Student: How does a binder grip a site where greasy side chains and exposed backbone lie among charges of both signs?

Tutor: It has to cover the nonpolar surface while leaving polar groups with a partner or with water. That is the problem posed by this DUF930 domain-containing protein from Pseudomonadota, and our binder is a nanobody. The structures here are models, so every effect on binding is a prediction.

Student: The target sequence is: MSRRFMMAVGLGFLLAPAASAAPLEDTLAKMSPEFRAHQVCILRGLTAVRQEPALRKADRMKTSIFRPAVVEGTKLTASGGAVRAAGHWYALSFTCDLSGDWKKATSFSFVLGREIPQGDWERLGLWR

The starting nanobody is: EVQLVESGGGLVQAGGSLRLSCVASGITIRDLVMAWYRQPPGNERDWVATIFYKLTAYADSVKGRFTVSRDNAKNTLYLQMNSLEPEDTATYYCWDRRNKIWGQGTLVTVSS

Modelled complex:
Amino acid sequence: MSRRFMMAVGLGFLLAPAASAAPLEDTLAKMSPEFRAHQVCILRGLTAVRQEPALRKADRMKTSIFRPAVVEGTKLTASGGAVRAAGHWYALSFTCDLSGDWKKATSFSFVLGREIPQGDWERLGLWR
Amino acid sequence: EVQLVESGGGLVQAGGSLRLSCVASGITIRDLVMAWYRQPPGNERDWVATIFYKLTAYADSVKGRFTVSRDNAKNTLYLQMNSLEPEDTATYYCWDRRNKIWGQGTLVTVSS
């Protein structure tokens, strides 16, 4: 599988044979470890939230809008995060376990909270 | 005690309609992911519909015929079932995803 093919179809993330992960892993490896943990957990979290049928259109996640997420060892805990689905933001708390090299999430669990009123979005750094 | 109580089931002819209700007590459903499942005779429970705030999702077999909704003031979940088919015959259950609580079920029988 060529890297050029992967670049041409990066949108939507084609899942042909195993290979679509390599450019993402290289990008993640260049990030600082803490920033990488947040990005890996956001990617895994969107996949996990989309398993809930009513949230299959989840498309944005923030780890730290009400409170900073905490990284301890290979675990990221977010008590003040949020997820956007179909143009609406919802509070989200979650725990994300990371692989030892911090390039993958090994587990993700979450609890959905209240809809965040649109009047609060600007103050919280959220958008449509 | 958290309790979900379904009602509105019964015998209806094919092409008919029924509205199911699920009254919750001991919890407020406004902020919960709530769902309807059904168990046809002799089969496993199948997912039917889910609601969370304005977001809804339906099994392919019921899209366009069934509508899930809720009334937060009455703490009640609804399933409007139109154009019923004999294959819709099942015991219908409501489900609270957060607390993992089922109701007792209400039987819907669709005759041809």
């Amino acid at each position: 599988m060529s890297r050029r093919f992967m670049m041409a179809v990066g949108l939507g993330f084609l899942l042909a044979p195993a290979a679509s992960a390599a450019p993402l892993e290289d990008t993640l490896a260049k990030m600082s470890p803490e920033f990488r943990a947040h990005q890996v957990c956001i990617l895994r979290g969107l996949t996990a939230v989309r398993q809930e049928p009513a949230l299959r259109k989840a498309d944005r996640m923030k780890t730290s809008i009400f409170r900073p997420a905490v990284v301890e060892g290979t675990k990221l805990t977010a008590s003040g995060g949020a997820v956007r689905a179909a143009g609406h933001w919802y509070a989200l708390s979650f725990t994300c376990d990371l692989s030892g090299d911090w390039k993958k999430a090994t587990s993700f669990s979450f609890v959905l909270g209240r809809e965040i009123p649109q009047g609060d979005w600007e103050r919280l750094g959220l958008w449509r | 005690e958290v309790q979900l109580v379904e009602s509105g089931g019964g015998l209806v002819q094919a092409g008919g309609s029924l509205r199911l209700s699920c009254v919750a007590s001991g919890i407020t459903i406004r902020d919960l992911v709530m769902a309807w499942y059904r168990q046809p005779p002799g089969n496993e429970r199948d997912w039917v519909a889910t609601i969370f705030y304005k977001l809804t999702a339906y099994a392919d077999s019921v899209k366009g015929r069934f509508t899930v909704s809720r009334d937060n003031a009455k703490n009640t979940l609804y399933l409007q079932m139109n154009s019923l088919e004999p294959e819709d015959t099942a015991t219908y259950y409501c489900w609270d995803r957060r607390n993992k609580i089922w109701g007792q079920g209400t039987l819907v029988t669709v005759s041809s």

Tutor: Numbering runs sequentially along each chain, with no antibody scheme. Mutations are always in the binder, and each candidate is made from the running best and compared with it.

Student: Take L55D+R97Q. In CDR2, binder L55 rests against target A54, L55 and Y90, while R97 in CDR3 forms a salt bridge with target E52. What happens?

Tutor: The candidate ranks far worse, with no reliable binding pose. Putting a carboxylate on a nonpolar patch is probably costly, but this pair cannot separate that from the loss of the salt bridge.

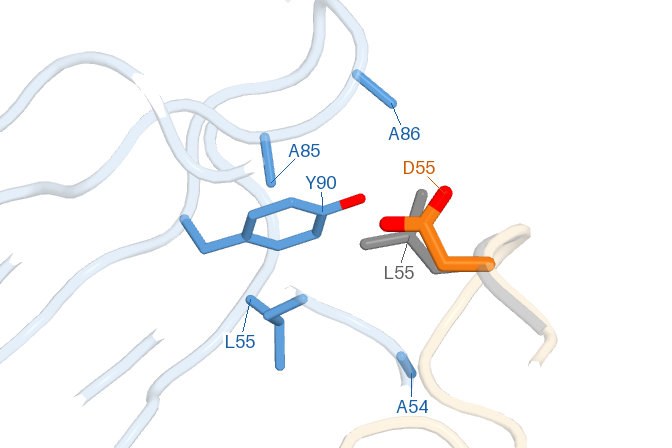
L55D is overlaid on the earlier pose near target A54, L55 and Y90, with the old side chain gray, the new one orange and target residues blue. The close-ups each come from a single predicted structure, whose polar contacts are dashed; the description keeps to bonds found in a majority of the models.

Student: Binder V33, in CDR1, touches target E52. What does V33W do?

Tutor: Predicted binding is greatly reduced. Tryptophan reaches target A54 and L112, and binder K54 gains a salt bridge to target E115. But binder T50 and F52 lose packing, and binder Y53 loses its backbone hydrogen bond. The large ring seems to displace its neighbors.

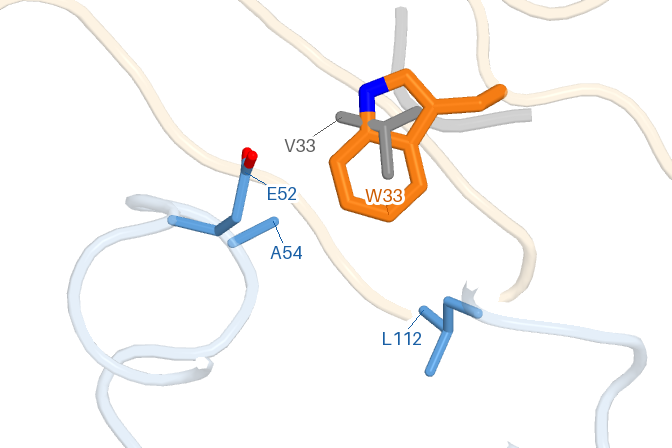
V33W is shown with target E52, A54 and L112.

Student: And V33I, at that same contact with target E52?

Tutor: Predicted binding is essentially unchanged, so valine stays. Isoleucine keeps the contact and adds target L112. There appears to be room for an extra carbon, but little reward.

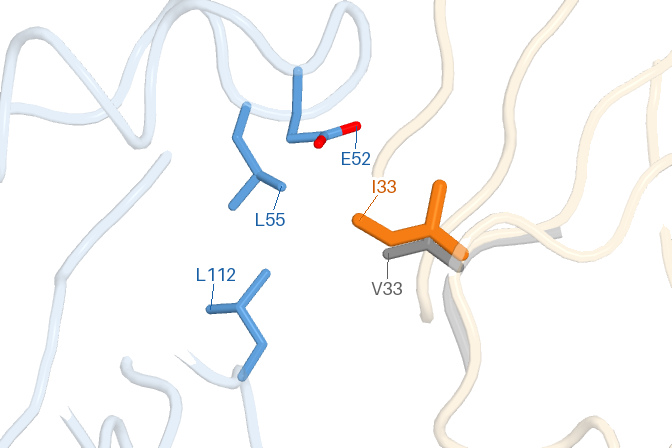
V33I is shown with target E52, L55 and L112.

Student: Binder A57, in CDR2, lies against target P53. How does A57D fare?

Tutor: It underperforms badly in silico, and the model cannot place it with confidence. Aspartate is larger and charged, and a proline ring offers nothing to repay the water it would shed.

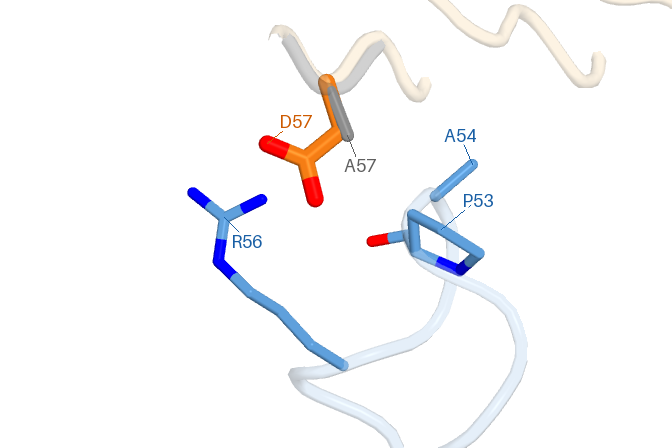
A57D is overlaid on the earlier pose near target P53, A54 and R56.

Student: What about F52M? That CDR2 phenylalanine contacts target L55, Y90 and L112.

Tutor: It ranks far worse, without a trustworthy pose. Methionine is also hydrophobic, which suggests that this patch needs the broad, rigid shape of the ring.

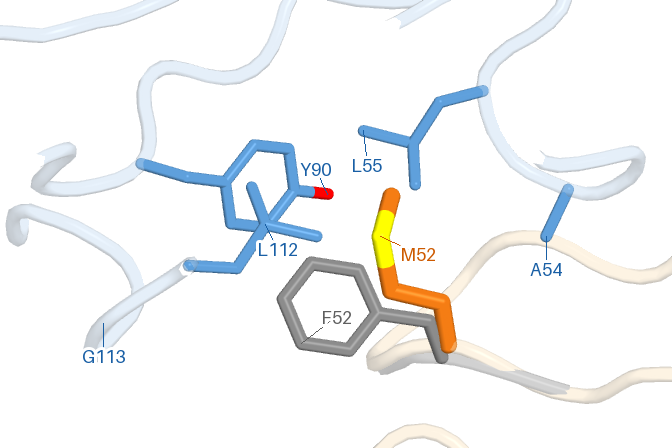
F52M is overlaid on the earlier pose near target L55, Y90 and L112.

Student: T50S+Y53H makes two changes in CDR2. Binder T50 touches target A54. Binder Y53 lies against target Y90, R114 and E115, and hydrogen-bonds to the backbone of that glutamate.

Tutor: Predicted binding is improved, and this becomes the running best. Serine hydrogen-bonds to target E52. Histidine stays against target Y90 and R114 but bonds to the backbone of target G113. Binder D31 now touches that glycine too, and binder K54 pairs with target E115. Smaller side chains may let the loop settle more closely, though neither mutation can be credited alone.

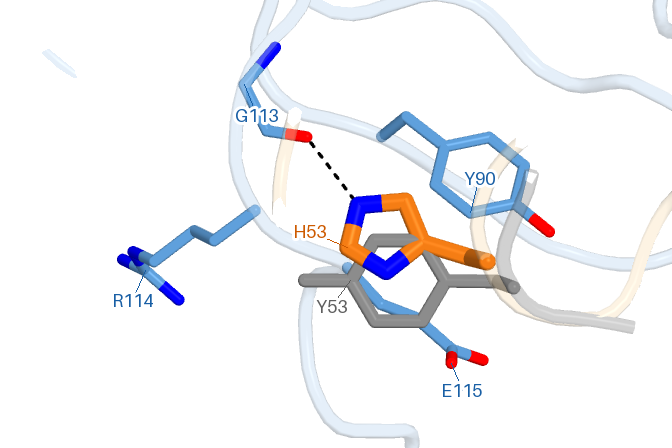
Y53H is shown with target Y90, G113, R114 and E115.

Student: Binder V33 touches target E52, and the new S50 hydrogen-bonds to it. What comes of V33R+S50E?

Tutor: Predicted binding drops steeply, and no dependable pose emerges. Glutamate could repel target E52, and arginine could crowd the interface as tryptophan seems to. Either or both may be responsible.

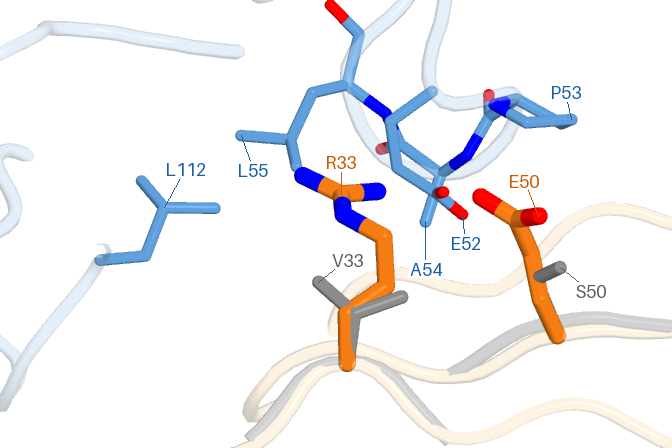
S50E and V33R are overlaid on the earlier pose near target E52, P53, A54 and L112.

Student: How about H53R+R98Y? Binder H53 has its contacts with target Y90, G113 and R114, and binder R98, in CDR3, currently leans on target V111.

Tutor: This candidate ranks far worse and has no convincing pose. Arginine at binder position 53 would bring positive charge near target R114, but the tyrosine's share of the loss is unknown.

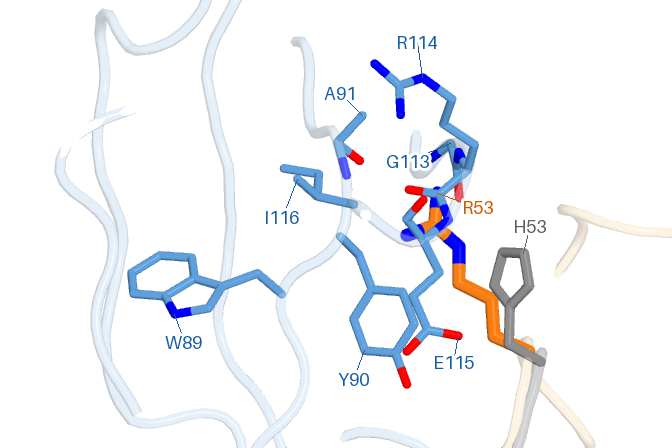
H53R is overlaid on the earlier pose near target Y90, G113, R114 and E115.

Student: In CDR2, binder I51 only grazes target A54, and binder A57 meets target P53. What does I51V+A57T give?

Tutor: It underperforms by a wide margin in silico. Valine still grazes target A54, and threonine touches both target P53 and A54, but binder S50 loses its hydrogen bond. Extra bulk at position 57 may shift the loop, although the valine could also contribute.

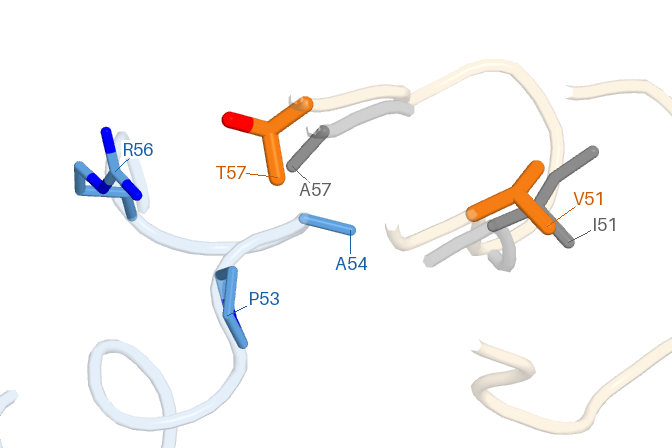
A57T and I51V are shown with target P53, A54 and R56.

Student: Binder K54, in CDR2, has that salt bridge to target E115. What happens with K54R?

Tutor: It outperforms the running best in silico and replaces it. Arginine keeps the bridge and also lies against target H88, while binder R98 gains a hydrogen bond to the backbone of target L112. The long side chain with its flat tip plausibly supplies charge and packing together.

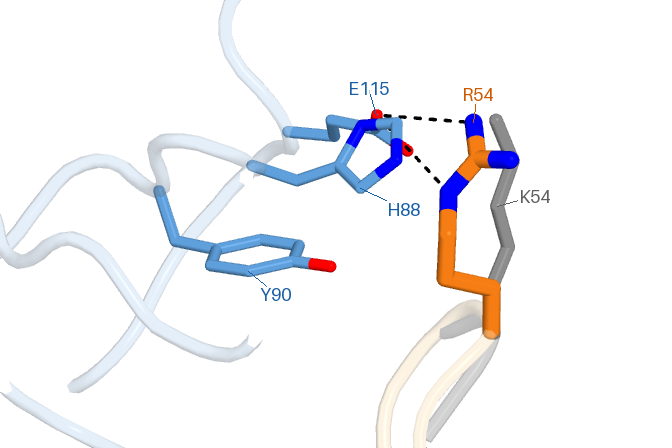
K54R is shown with target H88, Y90 and E115.

Student: And D31E? That CDR1 aspartate sits against target G113 and R114.

Tutor: It ranks worse. Glutamate has the same charge and touches the same residues, so the contacts do not explain the decline.

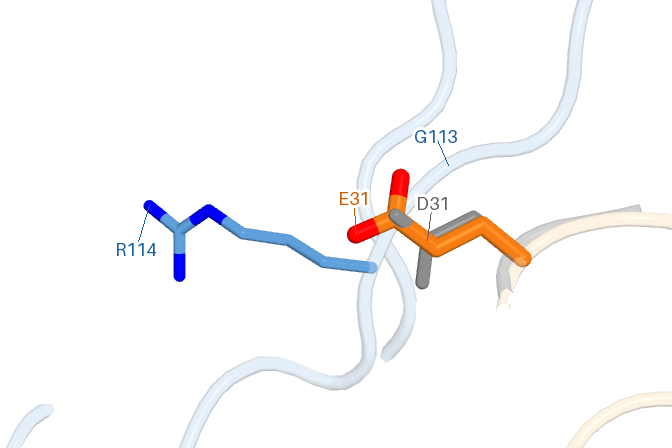
D31E is shown with target G113 and R114.

Student: What does A57P do where binder alanine meets target P53?

Tutor: Predicted binding is sharply reduced. Proline touches target P53 and A54, but binder L55 parts from target L55, and binder R98 loses its backbone hydrogen bond. Its bulk or its constrained backbone probably disturbs the fit.

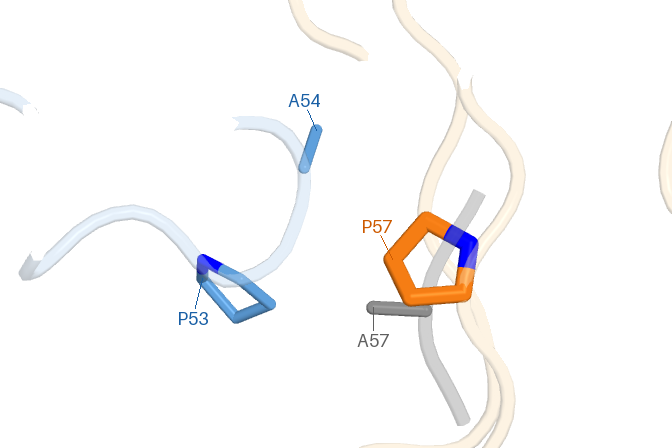
A57P is shown with target P53 and A54.

Student: Consider H53R alone. Binder H53 still contacts target Y90 and R114 and bonds to the backbone of target G113.

Tutor: It ranks far worse, again with no credible pose. Here the arginine is enough to cause a large loss without R98Y. Its length, or its charge beside target R114, is the likely obstacle.

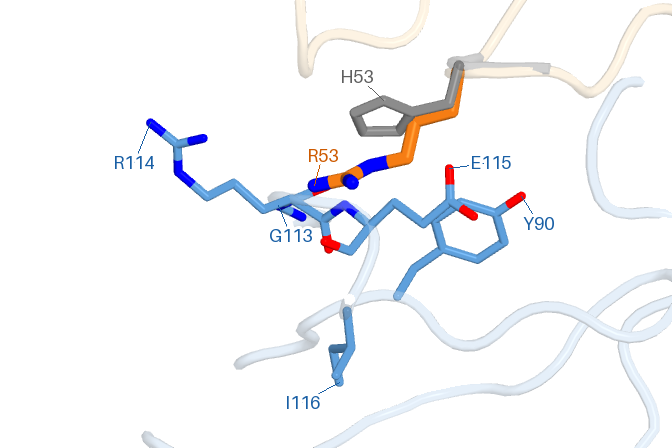
H53R is overlaid on the earlier pose near target Y90, G113, R114 and E115.

Student: What about A57V, at the binder's contact with target P53?

Tutor: In silico it underperforms heavily, and its placement is uncertain. Charged, polar, cyclic and now nonpolar replacements all accompany large losses. Each is bigger than alanine, so lack of space is the simplest inference.

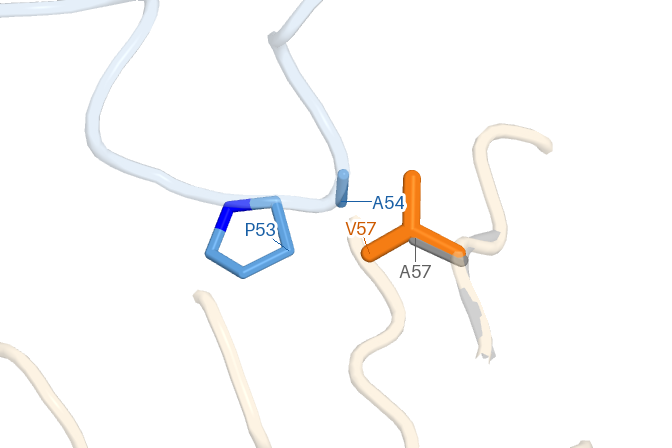
A57V is overlaid on the earlier pose near target P53 and A54.

Student: In the running best, binder S50 now just brushes target P53 and A54. How does S50N compare?

Tutor: It ranks about level, so serine stays. Asparagine packs against both residues and hydrogen-bonds to the backbone of target A54. The new bond may only repay the cost of taking the amide out of water.

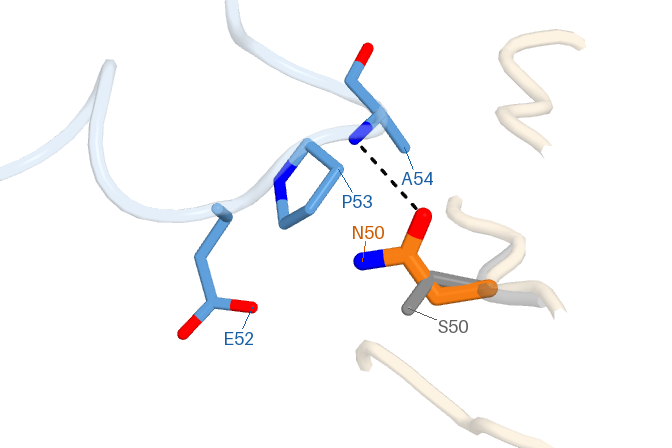
S50N is shown with target E52, P53 and A54.

Student: And L55R, where binder leucine covers target A54, L55 and Y90?

Tutor: Predicted binding falls a long way, with no well-defined pose. Together with the earlier aspartate candidate, this suggests that the patch dislikes charge of either sign.

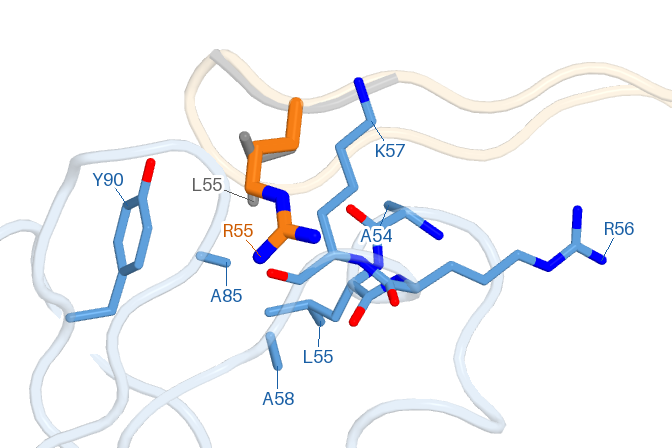
L55R is overlaid on the earlier pose near target A54, L55 and Y90.

Student: What does R97Q do by itself? Binder R97 now touches target F110 and E52, and forms a salt bridge with the latter.

Tutor: It ranks better and becomes the running best. Glutamine gives up the bridge and hardly reaches target E52, so the contacts do not account for the gain. Perhaps the bridge does not repay the cost of immobilizing and dehydrating arginine. The result also points to L55D as the trouble in the earlier pair, although the background differs.

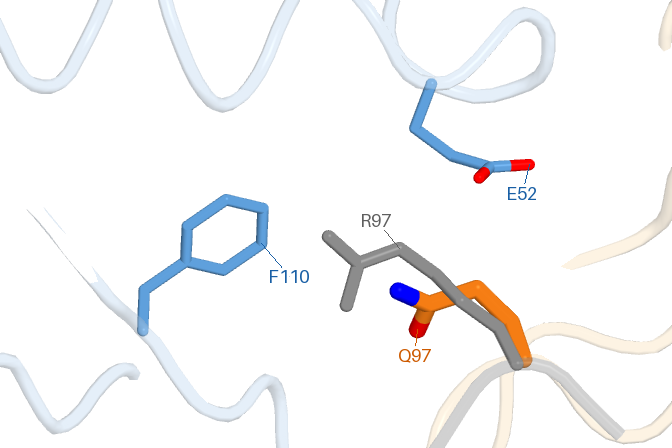
R97Q is shown with target E52 and F110.

Student: Binder H53 now lies against target Y90, R114 and E115, still bonded to the backbone of target G113. What about H53Q?

Tutor: Predicted binding is reduced. Glutamine bonds to the backbones of both target G113 and E115, while binder D31 trades its contact with that glycine for a salt bridge to target R114. A ring's flat packing may matter more here than added polar bonds.

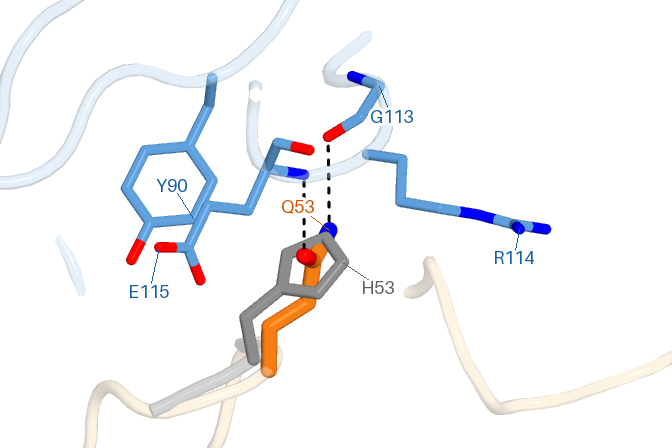
H53Q is shown with target Y90, G113, R114 and E115.

Student: How does D31L fare, given that binder D31 touches target G113 and R114?

Tutor: It ranks far worse. Leucine retains only target R114, and binder V33, H53 and L55 each lose some packing. Since glutamate also falls short, the position seems to favor both aspartate's short reach and its negative charge.

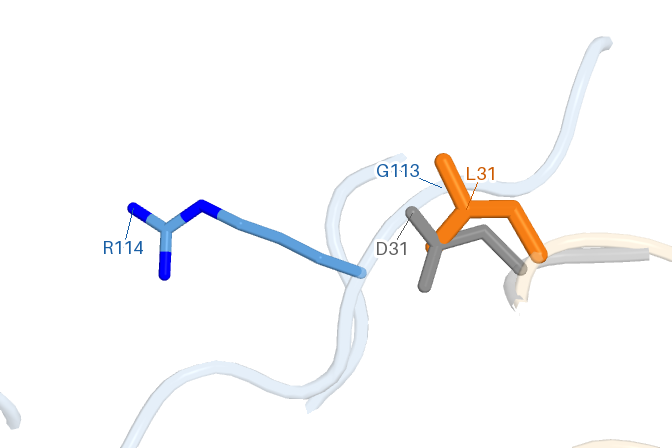
D31L is shown with target G113 and R114.

Student: Which design comes out best overall?

Tutor: The one carrying T50S+Y53H+K54R+R97Q. It ranks far better than the start, and its interface is predicted with confidence.

Its sequence is: EVQLVESGGGLVQAGGSLRLSCVASGITIRDLVMAWYRQPPGNERDWVASIFHRLTAYADSVKGRFTVSRDNAKNTLYLQMNSLEPEDTATYYCWDQRNKIWGQGTLVTVSS

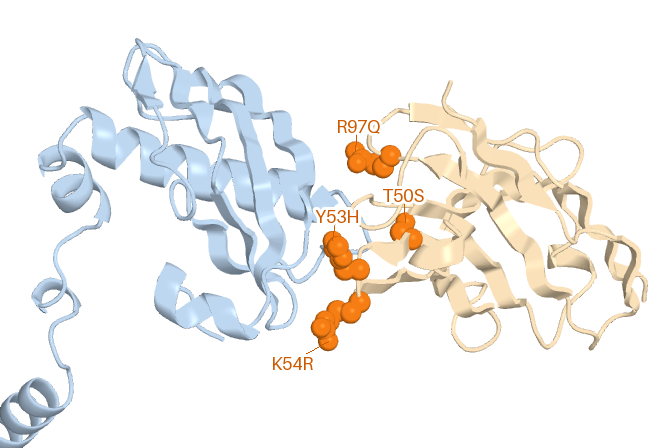
The whole final complex is shown with the target pale blue, the binder pale orange and the side chains that differ from the start as orange spheres.

Student: So what does this target want from a binder?

Tutor: The predictions favor an interface carried mainly by CDR2. Aromatic F52 and nonpolar L55 of the binder cover the patch around target L55 and Y90. Binder position 53 does well with a compact ring that bonds to the backbone of target G113, and position 54 with an arginine that spans target H88 and E115.

Around that core, the models prefer a short acid at binder position 31, valine or isoleucine at 33, serine or asparagine at 50, alanine at 57, and glutamine over arginine at 97. Binder W47 rests on target P53, and binder R98 reaches target V111 and the backbone of L112, though neither is changed on its own.

The predictions argue against charge on the nonpolar patch, a large ring at binder position 33, arginine at 53 and anything bigger than alanine at 57. They also give no automatic reward for an extra hydrogen bond or salt bridge, and seem to favor keeping the surrounding fit intact.